# Antibody mutations against a YgiT-type zinc finger protein

Target, a YgiT-type zinc finger protein from Pseudomonadota: MKCPVCGSADLVREKRDMPFTYREQTTVITEVGADWCNACGEALTDPEQSERVMAAIKRFRLQVDAG

Starting antibody Fv: VH: QVQLVQSGAEVKKPGASVKVSCKGSGYDFREYFIHWVRQAPGQRLEWIGEILVGLRDAKYNQKFKGRVTLTVDISASTAYMELSSLRSEDTAVYYCARSQFFGNGALGIWGQGTLVTVSS VL: DVVMTQSPLSLPVTPGEPASISCRSSQSVVHNVGMNFLNWYLQKPGQSPQLLIYGASNRASGVPDRFSGSGSGTDFTLKISRVEAEDVGVYYCMQALLYPHTFGQGTKVEIK

Structure prediction before any mutation:
Amino acid sequence: MKCPVCGSADLVREKRDMPFTYREQTTVITEVGADWCNACGEALTDPEQSERVMAAIKRFRLQVDAG
Amino acid sequence: QVQLVQSGAEVKKPGASVKVSCKGSGYDFREYFIHWVRQAPGQRLEWIGEILVGLRDAKYNQKFKGRVTLTVDISASTAYMELSSLRSEDTAVYYCARSQFFGNGALGIWGQGTLVTVSS
Amino acid sequence: DVVMTQSPLSLPVTPGEPASISCRSSQSVVHNVGMNFLNWYLQKPGQSPQLLIYGASNRASGVPDRFSGSGSGTDFTLKISRVEAEDVGVYYCMQALLYPHTFGQGTKVEIK
Repeated sequence: MKCPVCGSADLVREKRDMPFTYREQTTVITEVGADWCNACGEALTDPEQSERVMAAIKRFRLQVDAG
Repeated sequence: QVQLVQSGAEVKKPGASVKVSCKGSGYDFREYFIHWVRQAPGQRLEWIGEILVGLRDAKYNQKFKGRVTLTVDISASTAYMELSSLRSEDTAVYYCARSQFFGNGALGIWGQGTLVTVSS
Repeated sequence: DVVMTQSPLSLPVTPGEPASISCRSSQSVVHNVGMNFLNWYLQKPGQSPQLLIYGASNRASGVPDRFSGSGSGTDFTLKISRVEAEDVGVYYCMQALLYPHTFGQGTKVEIK
């Protein structure tokens, strides 16, 4: 399947760790299953993984903001 | 295929508010940041804020905090920027742009821009 | 706020010649894991900005290989190995690590 963003490459199905940075601090969300574009860096995460990723991001931003 | 389409130009008087829309298509709207960036005539680009769509979680440039509100309507795949208490120096082209929630914060997809003119 | 300073602000070039644009940040925009939160945009006349380089050195999809980026931390450079007429416009660097995210002043590249 071609990347829906850039159209330049086929998506690669795999799990990757996703670093997320907020206010100079970084967390790593491990083993996120997605379809990845190696040409533009786009990721199409599975719906279940997307929920886990969003929950992790929310917790991390709250923790960093608290202090 | 993937695009952001913004609402049309606005002419406002000082003290009014403006609400600019940004409709995304061709992708899952929830999984991205939508940023708002403006450019006054002859000036550099200026970051206004961002919203992580799936969480409805917005962060603002402190310069605009109190006057700007970022919202989303996920069912309509549309983000909104509302700027209140308009001043003449708010005259600018306002862009929405999309970044992934990971990576380098790069703004890979931009809307076409919305001219907001504030004049008495 | 992190101040992004570009040099030069105006860059008239002859087609076929190289061009180089400097961007300096008032604070480091590299995260301690080595990621540069420095991105370059080109705004052609009458158009929205478009992503050119991300992470200091990676070309965005569809960007010709005559464009290259380098640098880390506070000092970054965009190079065009041979300027073409379609390269005219204003080039902006942007940092996306620190809040608020900030842009440089822009470098206007034009054919002389």

The site spans the target's strands (including Met18 to Tyr22, Thr26 and Glu42), loops (including Cys6, Ser8 and Glu24) and a helical face from Ser50 to Asp65. Antibody residues carry a VH or VL label, and numbering is sequential along each chain.

Every structure and binding effect here is computed rather than measured. Each variant is made from, and compared with, the parent: the best design so far.

## 1. VL S61P

Q: What does S61P do in CDR-L2?

A: Predicted affinity is about unchanged, and the parent stays. VL Ser61 touches target Cys6 and hydrogen-bonds to target Ser8. Proline gives up the bond but adds contact with target Cys40, perhaps an even trade.

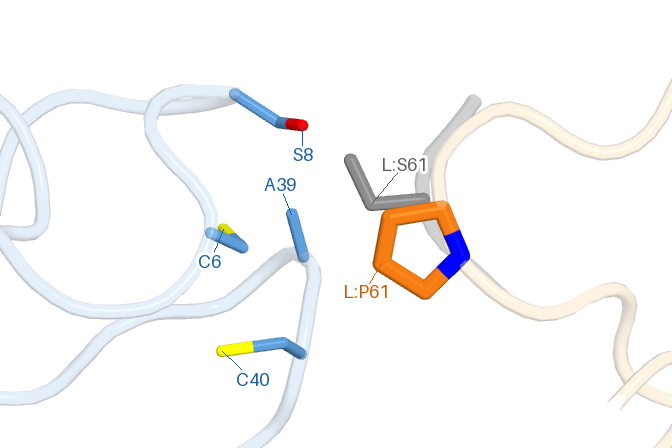
VL S61P, with the old side chain gray, the new one orange, and target Cys6, Ser8 and Cys40 blue. Only one of the repeated predictions is pictured each time, with dashes for its possible hydrogen bonds; a bond that most other predictions lack is treated as absent in the text.

## 2. VH F33E and D57E

Q: How do F33E in CDR-H1 and D57E in CDR-H2 fare together?

A: The variant is predicted to bind far more weakly. In the parent, VH Phe33 rests against target Phe20, and VH Asp57 forms a salt bridge with target Arg61. The variant cannot be placed reliably. Charge at a hydrophobic contact is a plausible cost, but the longer acid could also contribute.

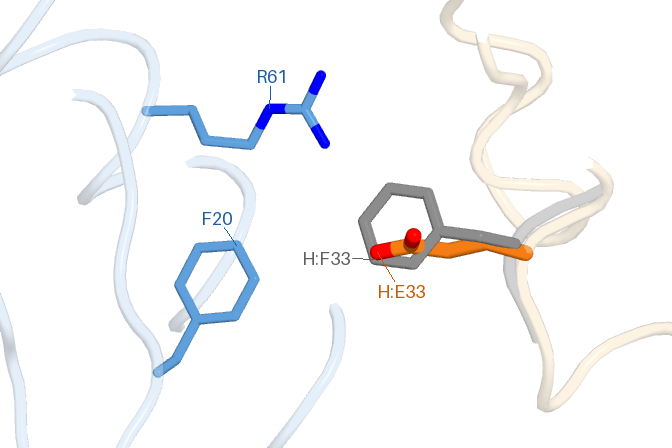
VH F33E, overlaid on the parent's pose, with target Phe20 and Arg61.

## 3. VH E50L

Q: What follows from E50L in CDR-H2?

A: Predicted affinity falls sharply, leaving no dependable model of the complex. VH Glu50 only grazes target Arg61, so direct contacts explain little, though its negative charge may help accommodate that arginine.

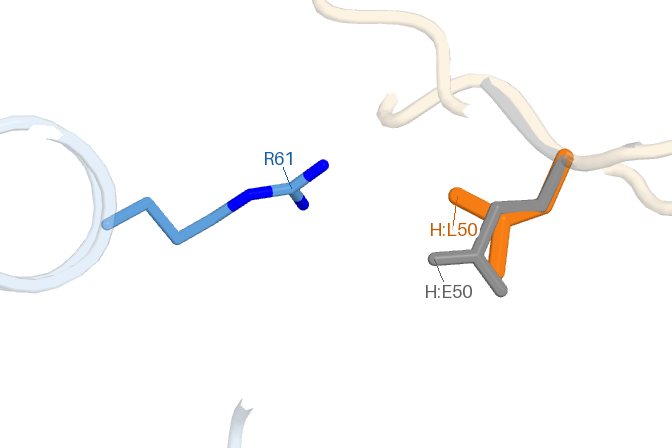
VH E50L, overlaid on the parent's pose, with target Arg61.

## 4. VH K59W

Q: How does K59W in CDR-H2 compare with the parent?

A: It is a poorer predicted binder. VH Lys59 lies against target Tyr22 and the like-charged Arg61, and forms a salt bridge with target Asp65. Tryptophan's placement is uncertain, but its bulk or lack of charge may be responsible.

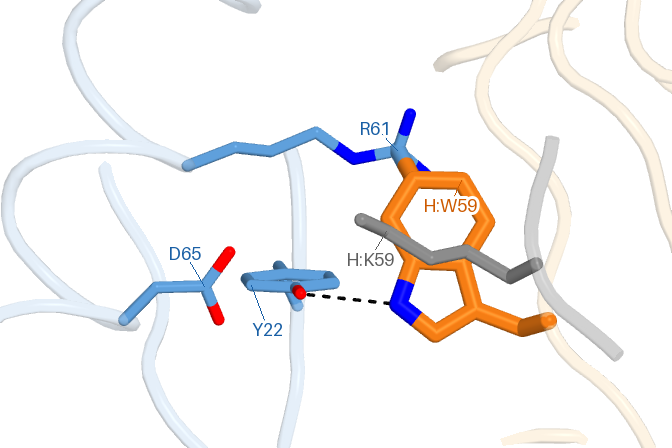
VH K59W with target Tyr22, Arg61 and Asp65.

## 5. VL H31Y

Q: What is the effect of H31Y in CDR-L1?

A: It is predicted to impair binding severely. VL His31 hydrogen-bonds to target Thr26 and the backbone of target Glu24. No trustworthy arrangement emerges for tyrosine, which may be too long for this polar spot.

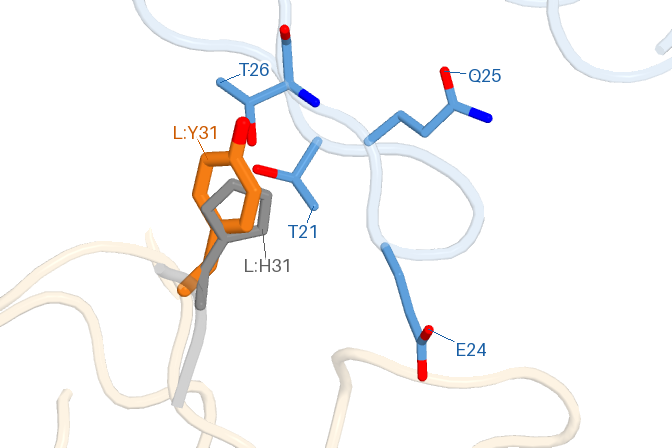
VL H31Y, overlaid on the parent's pose, with target Glu24 and Thr26.

## 6. VL S61D

Q: What happens with S61D in CDR-L2?

A: Predicted affinity falls, and the variant's contacts are uncertain. A negative charge may be unwelcome where neutral serine meets target Cys6 and Ser8.

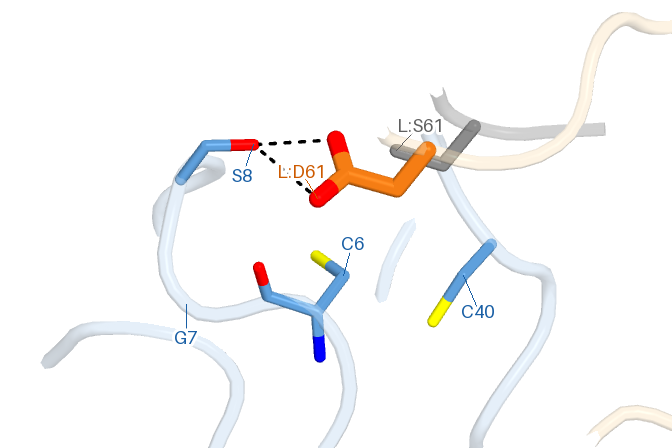
VL S61D with target Cys6, Ser8 and Cys40.

## 7. VH L55M and K59N

Q: What do L55M and K59N do together in CDR-H2?

A: They give a much poorer predicted binder, with no reliable placement. The mutations put at risk VH Leu55's packing against target Met54 and Lys58, and remove the charge that pairs with target Asp65. Their effects cannot be separated.

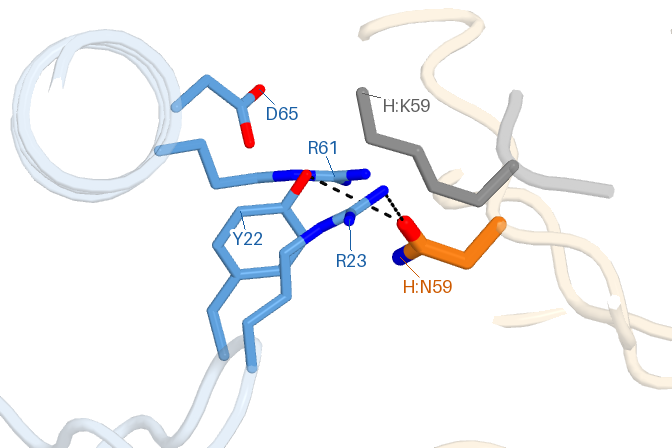
VH K59N with target Tyr22, Arg61 and Asp65.

## 8. VH F33Y and VL M35W

Q: How does F33Y in CDR-H1 fare with M35W in CDR-L1?

A: Predicted affinity drops steeply. In the parent, VH Phe33 meets target Phe20, while VL Met35 just brushes target Pro19. Either larger side chain might crowd the interface, but the modelled complex is too uncertain to tell.

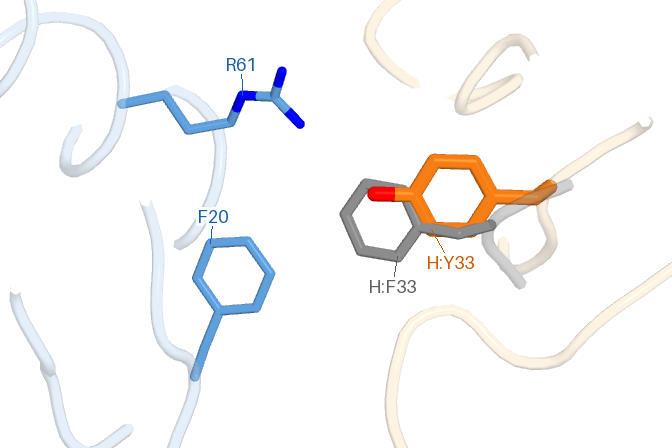
VH F33Y with target Phe20 and Arg61.

## 9. VH F101I

Q: What does F101I do in CDR-H3?

A: The variant is predicted to bind more tightly and becomes the parent. VH Phe101 contacts target Met18, Val53 and Ile57, whereas isoleucine contacts target Met54 and Ile57. Neighbouring VH Phe102 leaves target Ala43 and gains target Ile29 and Val53. The smaller, branched side chain may let that ring settle into the hydrophobic patch.

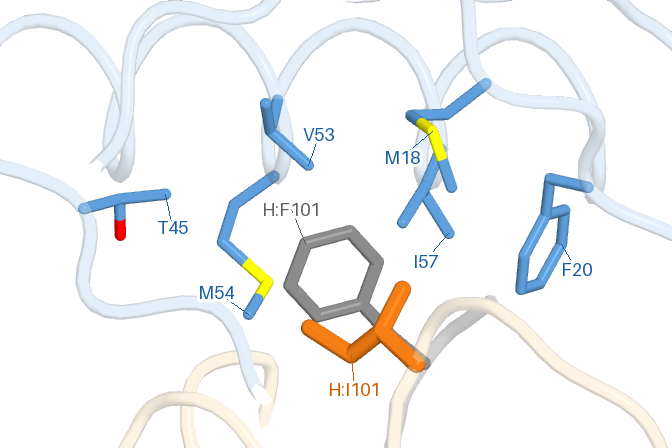
VH F101I with target Met18, Val53, Met54 and Ile57.

## 10. VL S61M

Q: What follows from S61M in CDR-L2?

A: Predicted binding holds roughly level, so serine stays. Methionine lies against target Cys6, Ser8 and Ala39, and this packing may offset the lost hydrogen bond.

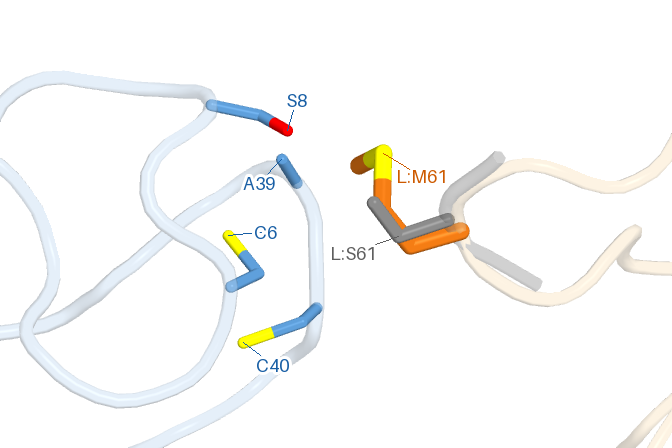
VL S61M with target Cys6, Ser8 and Ala39.

## 11. VH R98N and I101Y

Q: How do R98N and I101Y fare in CDR-H3?

A: The pair is predicted to impair binding greatly, and its geometry is unresolved. Asparagine cannot reproduce VH Arg98's salt bridge to target Glu42, and tyrosine brings a large ring where VH Ile101 meets target Met54 and Ile57. Either could be costly.

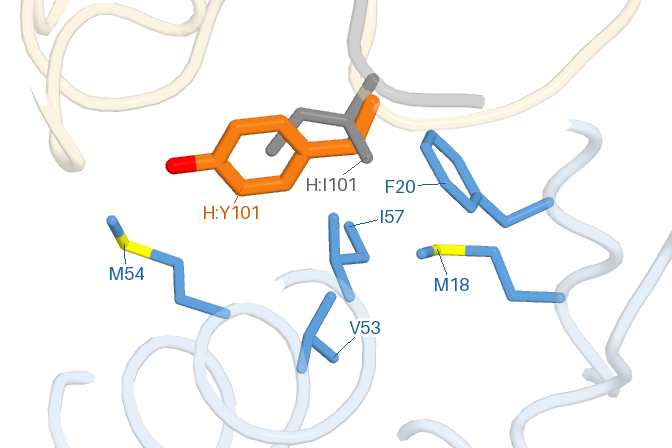
VH I101Y with target Met18, Met54 and Ile57.

## 12. VH E31D and VL N32D

Q: What comes of E31D in CDR-H1 with N32D in CDR-L1?

A: Predicted affinity rises greatly, and both mutations carry forward. VH Asp31 keeps glutamate's hydrogen bonds to target Thr45 and Ser50, though not its packing on the latter. VL Asn32 skims target Thr26, while its replacement has no consistent partner. These contacts neither explain the gain nor show which mutation supplies it.

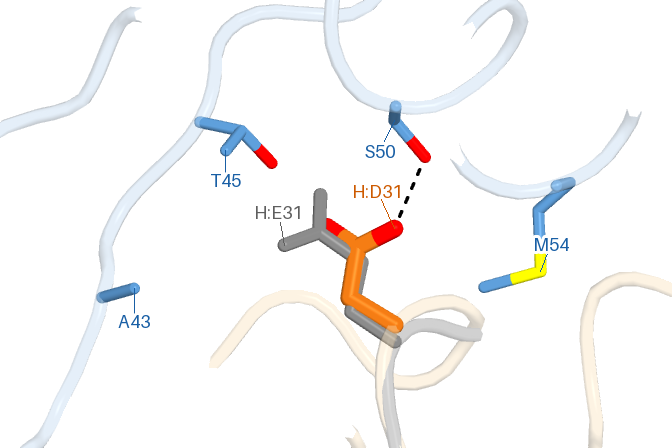
VH E31D with target Thr45 and Ser50.

## 13. VH R98N

Q: What does R98N in CDR-H3 do alone?

A: This variant is predicted to bind far more weakly. The salt bridge to target Glu42 disappears with nothing in its place, and VH Phe102 loses target Val32. The charge pair appears to be an anchor.

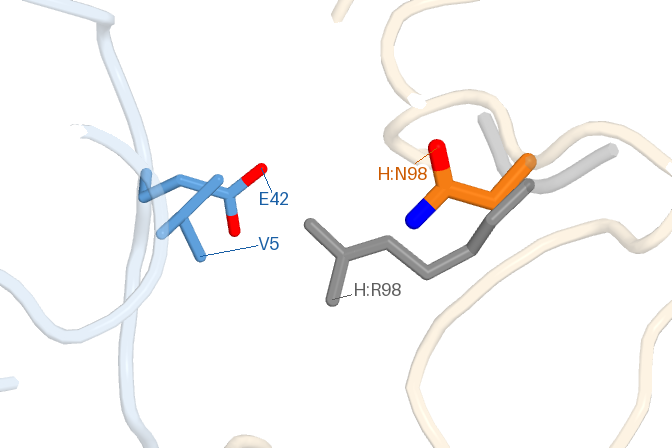
VH R98N with target Val5 and Glu42.

## 14. VH F102T and VL Y54W

Q: How does F102T in CDR-H3 fare with Y54W in the VL framework?

A: The result is a far poorer predicted binder. VH Phe102 nestles among target Met18, Ile29, Val32 and Val53. Threonine keeps only Met18 of these and hydrogen-bonds to the backbone of target Pro19. VL residue 54 hardly reaches target Ala39 in either form. Lost hydrophobic packing is the likelier cause, although neither mutation is tested alone.

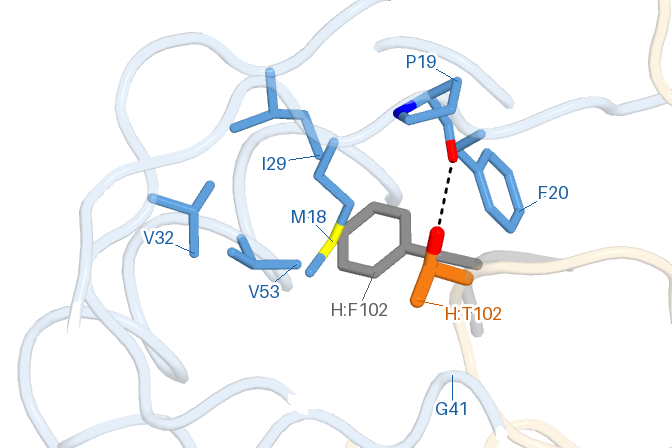
VH F102T with target Met18, Pro19, Ile29, Val32 and Val53.

## 15. VH Q100Y and I101L

Q: What happens with Q100Y and I101L in CDR-H3?

A: Predicted affinity falls. VH Gln100 hydrogen-bonds to the target's Glu42 and Cys40 backbone. Tyrosine instead leans on that glutamate and bonds to the backbone of target Ala43. Leucine keeps isoleucine's contacts with target Phe20, Met54 and Ile57, but VH Phe102 loses target Val32. Either altered bonding or shifted packing may be responsible.

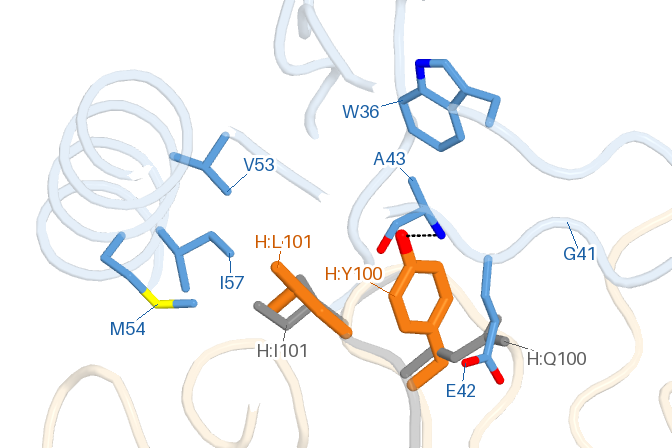
VH Q100Y and I101L with target Glu42, Ala43, Met54 and Ile57.

## 16. VH L52I

Q: What is the effect of L52I in CDR-H2?

A: It is predicted to impair binding. Isoleucine retains leucine's contact with target Met54 and adds target Arg61, yet VH Ile101 loses target Ile57 and VL Leu97 loses target Glu24. Branching nearer the backbone may disturb the wider fit.

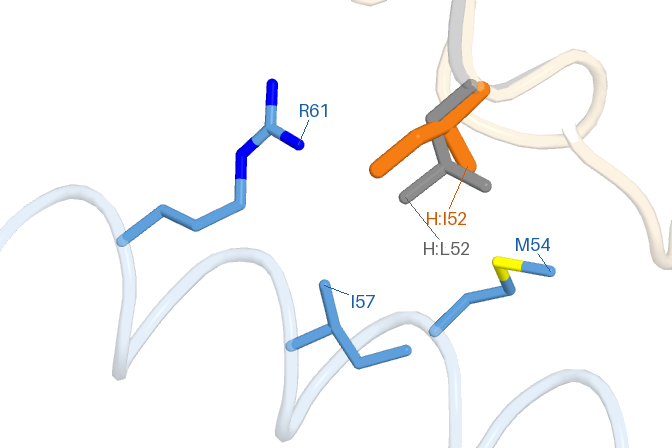
VH L52I with target Met54, Ile57 and Arg61.

## 17. VH Y32F

Q: How does Y32F in CDR-H1 compare with the parent?

A: It is predicted to bind more weakly. The ring still rests on target Glu42 but can no longer hydrogen-bond to it, suggesting that the hydroxyl matters.

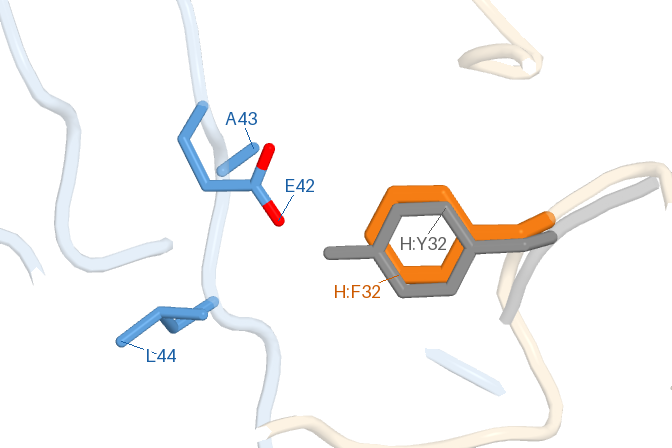
VH Y32F with target Glu42, Ala43 and Leu44.

## 18. VL H31N

Q: What does H31N do in CDR-L1?

A: It is predicted to improve binding and is kept. In this parent, VL His31 simply touches target Thr21. Asparagine hydrogen-bonds to target Thr21 and Thr26 and also contacts target Glu24. Adjacent VL Asp32 now bonds to the target backbone at Glu24 and Thr26, although VH Asp31 loses its bond to target Thr45. A compact polar side chain may let the loop sit closer.

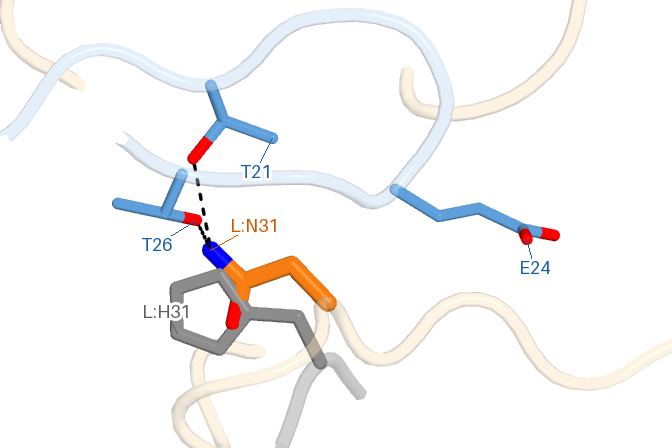
VL H31N with target Thr21, Glu24 and Thr26.

## What this target wants

The best design carries VH E31D and F101I with VL H31N and N32D, and is predicted to bind far more tightly than the start.

Its sequence: VH: QVQLVQSGAEVKKPGASVKVSCKGSGYDFRDYFIHWVRQAPGQRLEWIGEILVGLRDAKYNQKFKGRVTLTVDISASTAYMELSSLRSEDTAVYYCARSQIFGNGALGIWGQGTLVTVSS VL: DVVMTQSPLSLPVTPGEPASISCRSSQSVVNDVGMNFLNWYLQKPGQSPQLLIYGASNRASGVPDRFSGSGSGTDFTLKISRVEAEDVGVYYCMQALLYPHTFGQGTKVEIK

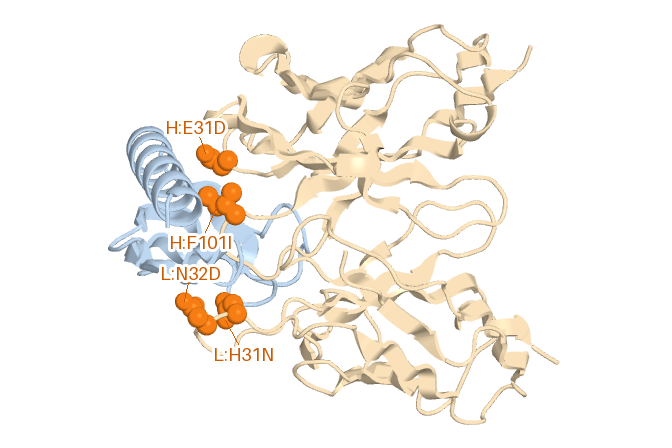
The whole final complex, with the target pale blue, the antibody pale orange and the mutated side chains as orange spheres.

The predictions favor a hydrophobic centre: VH Ile101 against target Ile57, and VH Phe102 among target Met18, Phe20, Ile29, Val32 and Val53. Alongside, VH Phe33 meets target Phe20, and VH Leu52 and Leu55 cover target Met54.

Around this, they favor matched polar partners. VH Arg98, Tyr32 and Gln100 engage target Glu42, and the acids VH Glu50 and Asp57 are retained near target Arg61. Short polar side chains at VL 31 and 32 suit the target stretch from Thr21 to Thr26, while VH Asp31 bonds to target Ser50, though the two new aspartates are assessed only together.

The predictions disfavor removing the charge at VH 50 or 98 or the hydroxyl at VH 32, as well as isoleucine at VH 52 and large aromatics at VH 59 or VL 31. VL 61 tolerates proline or methionine, but aspartate there lowers predicted affinity.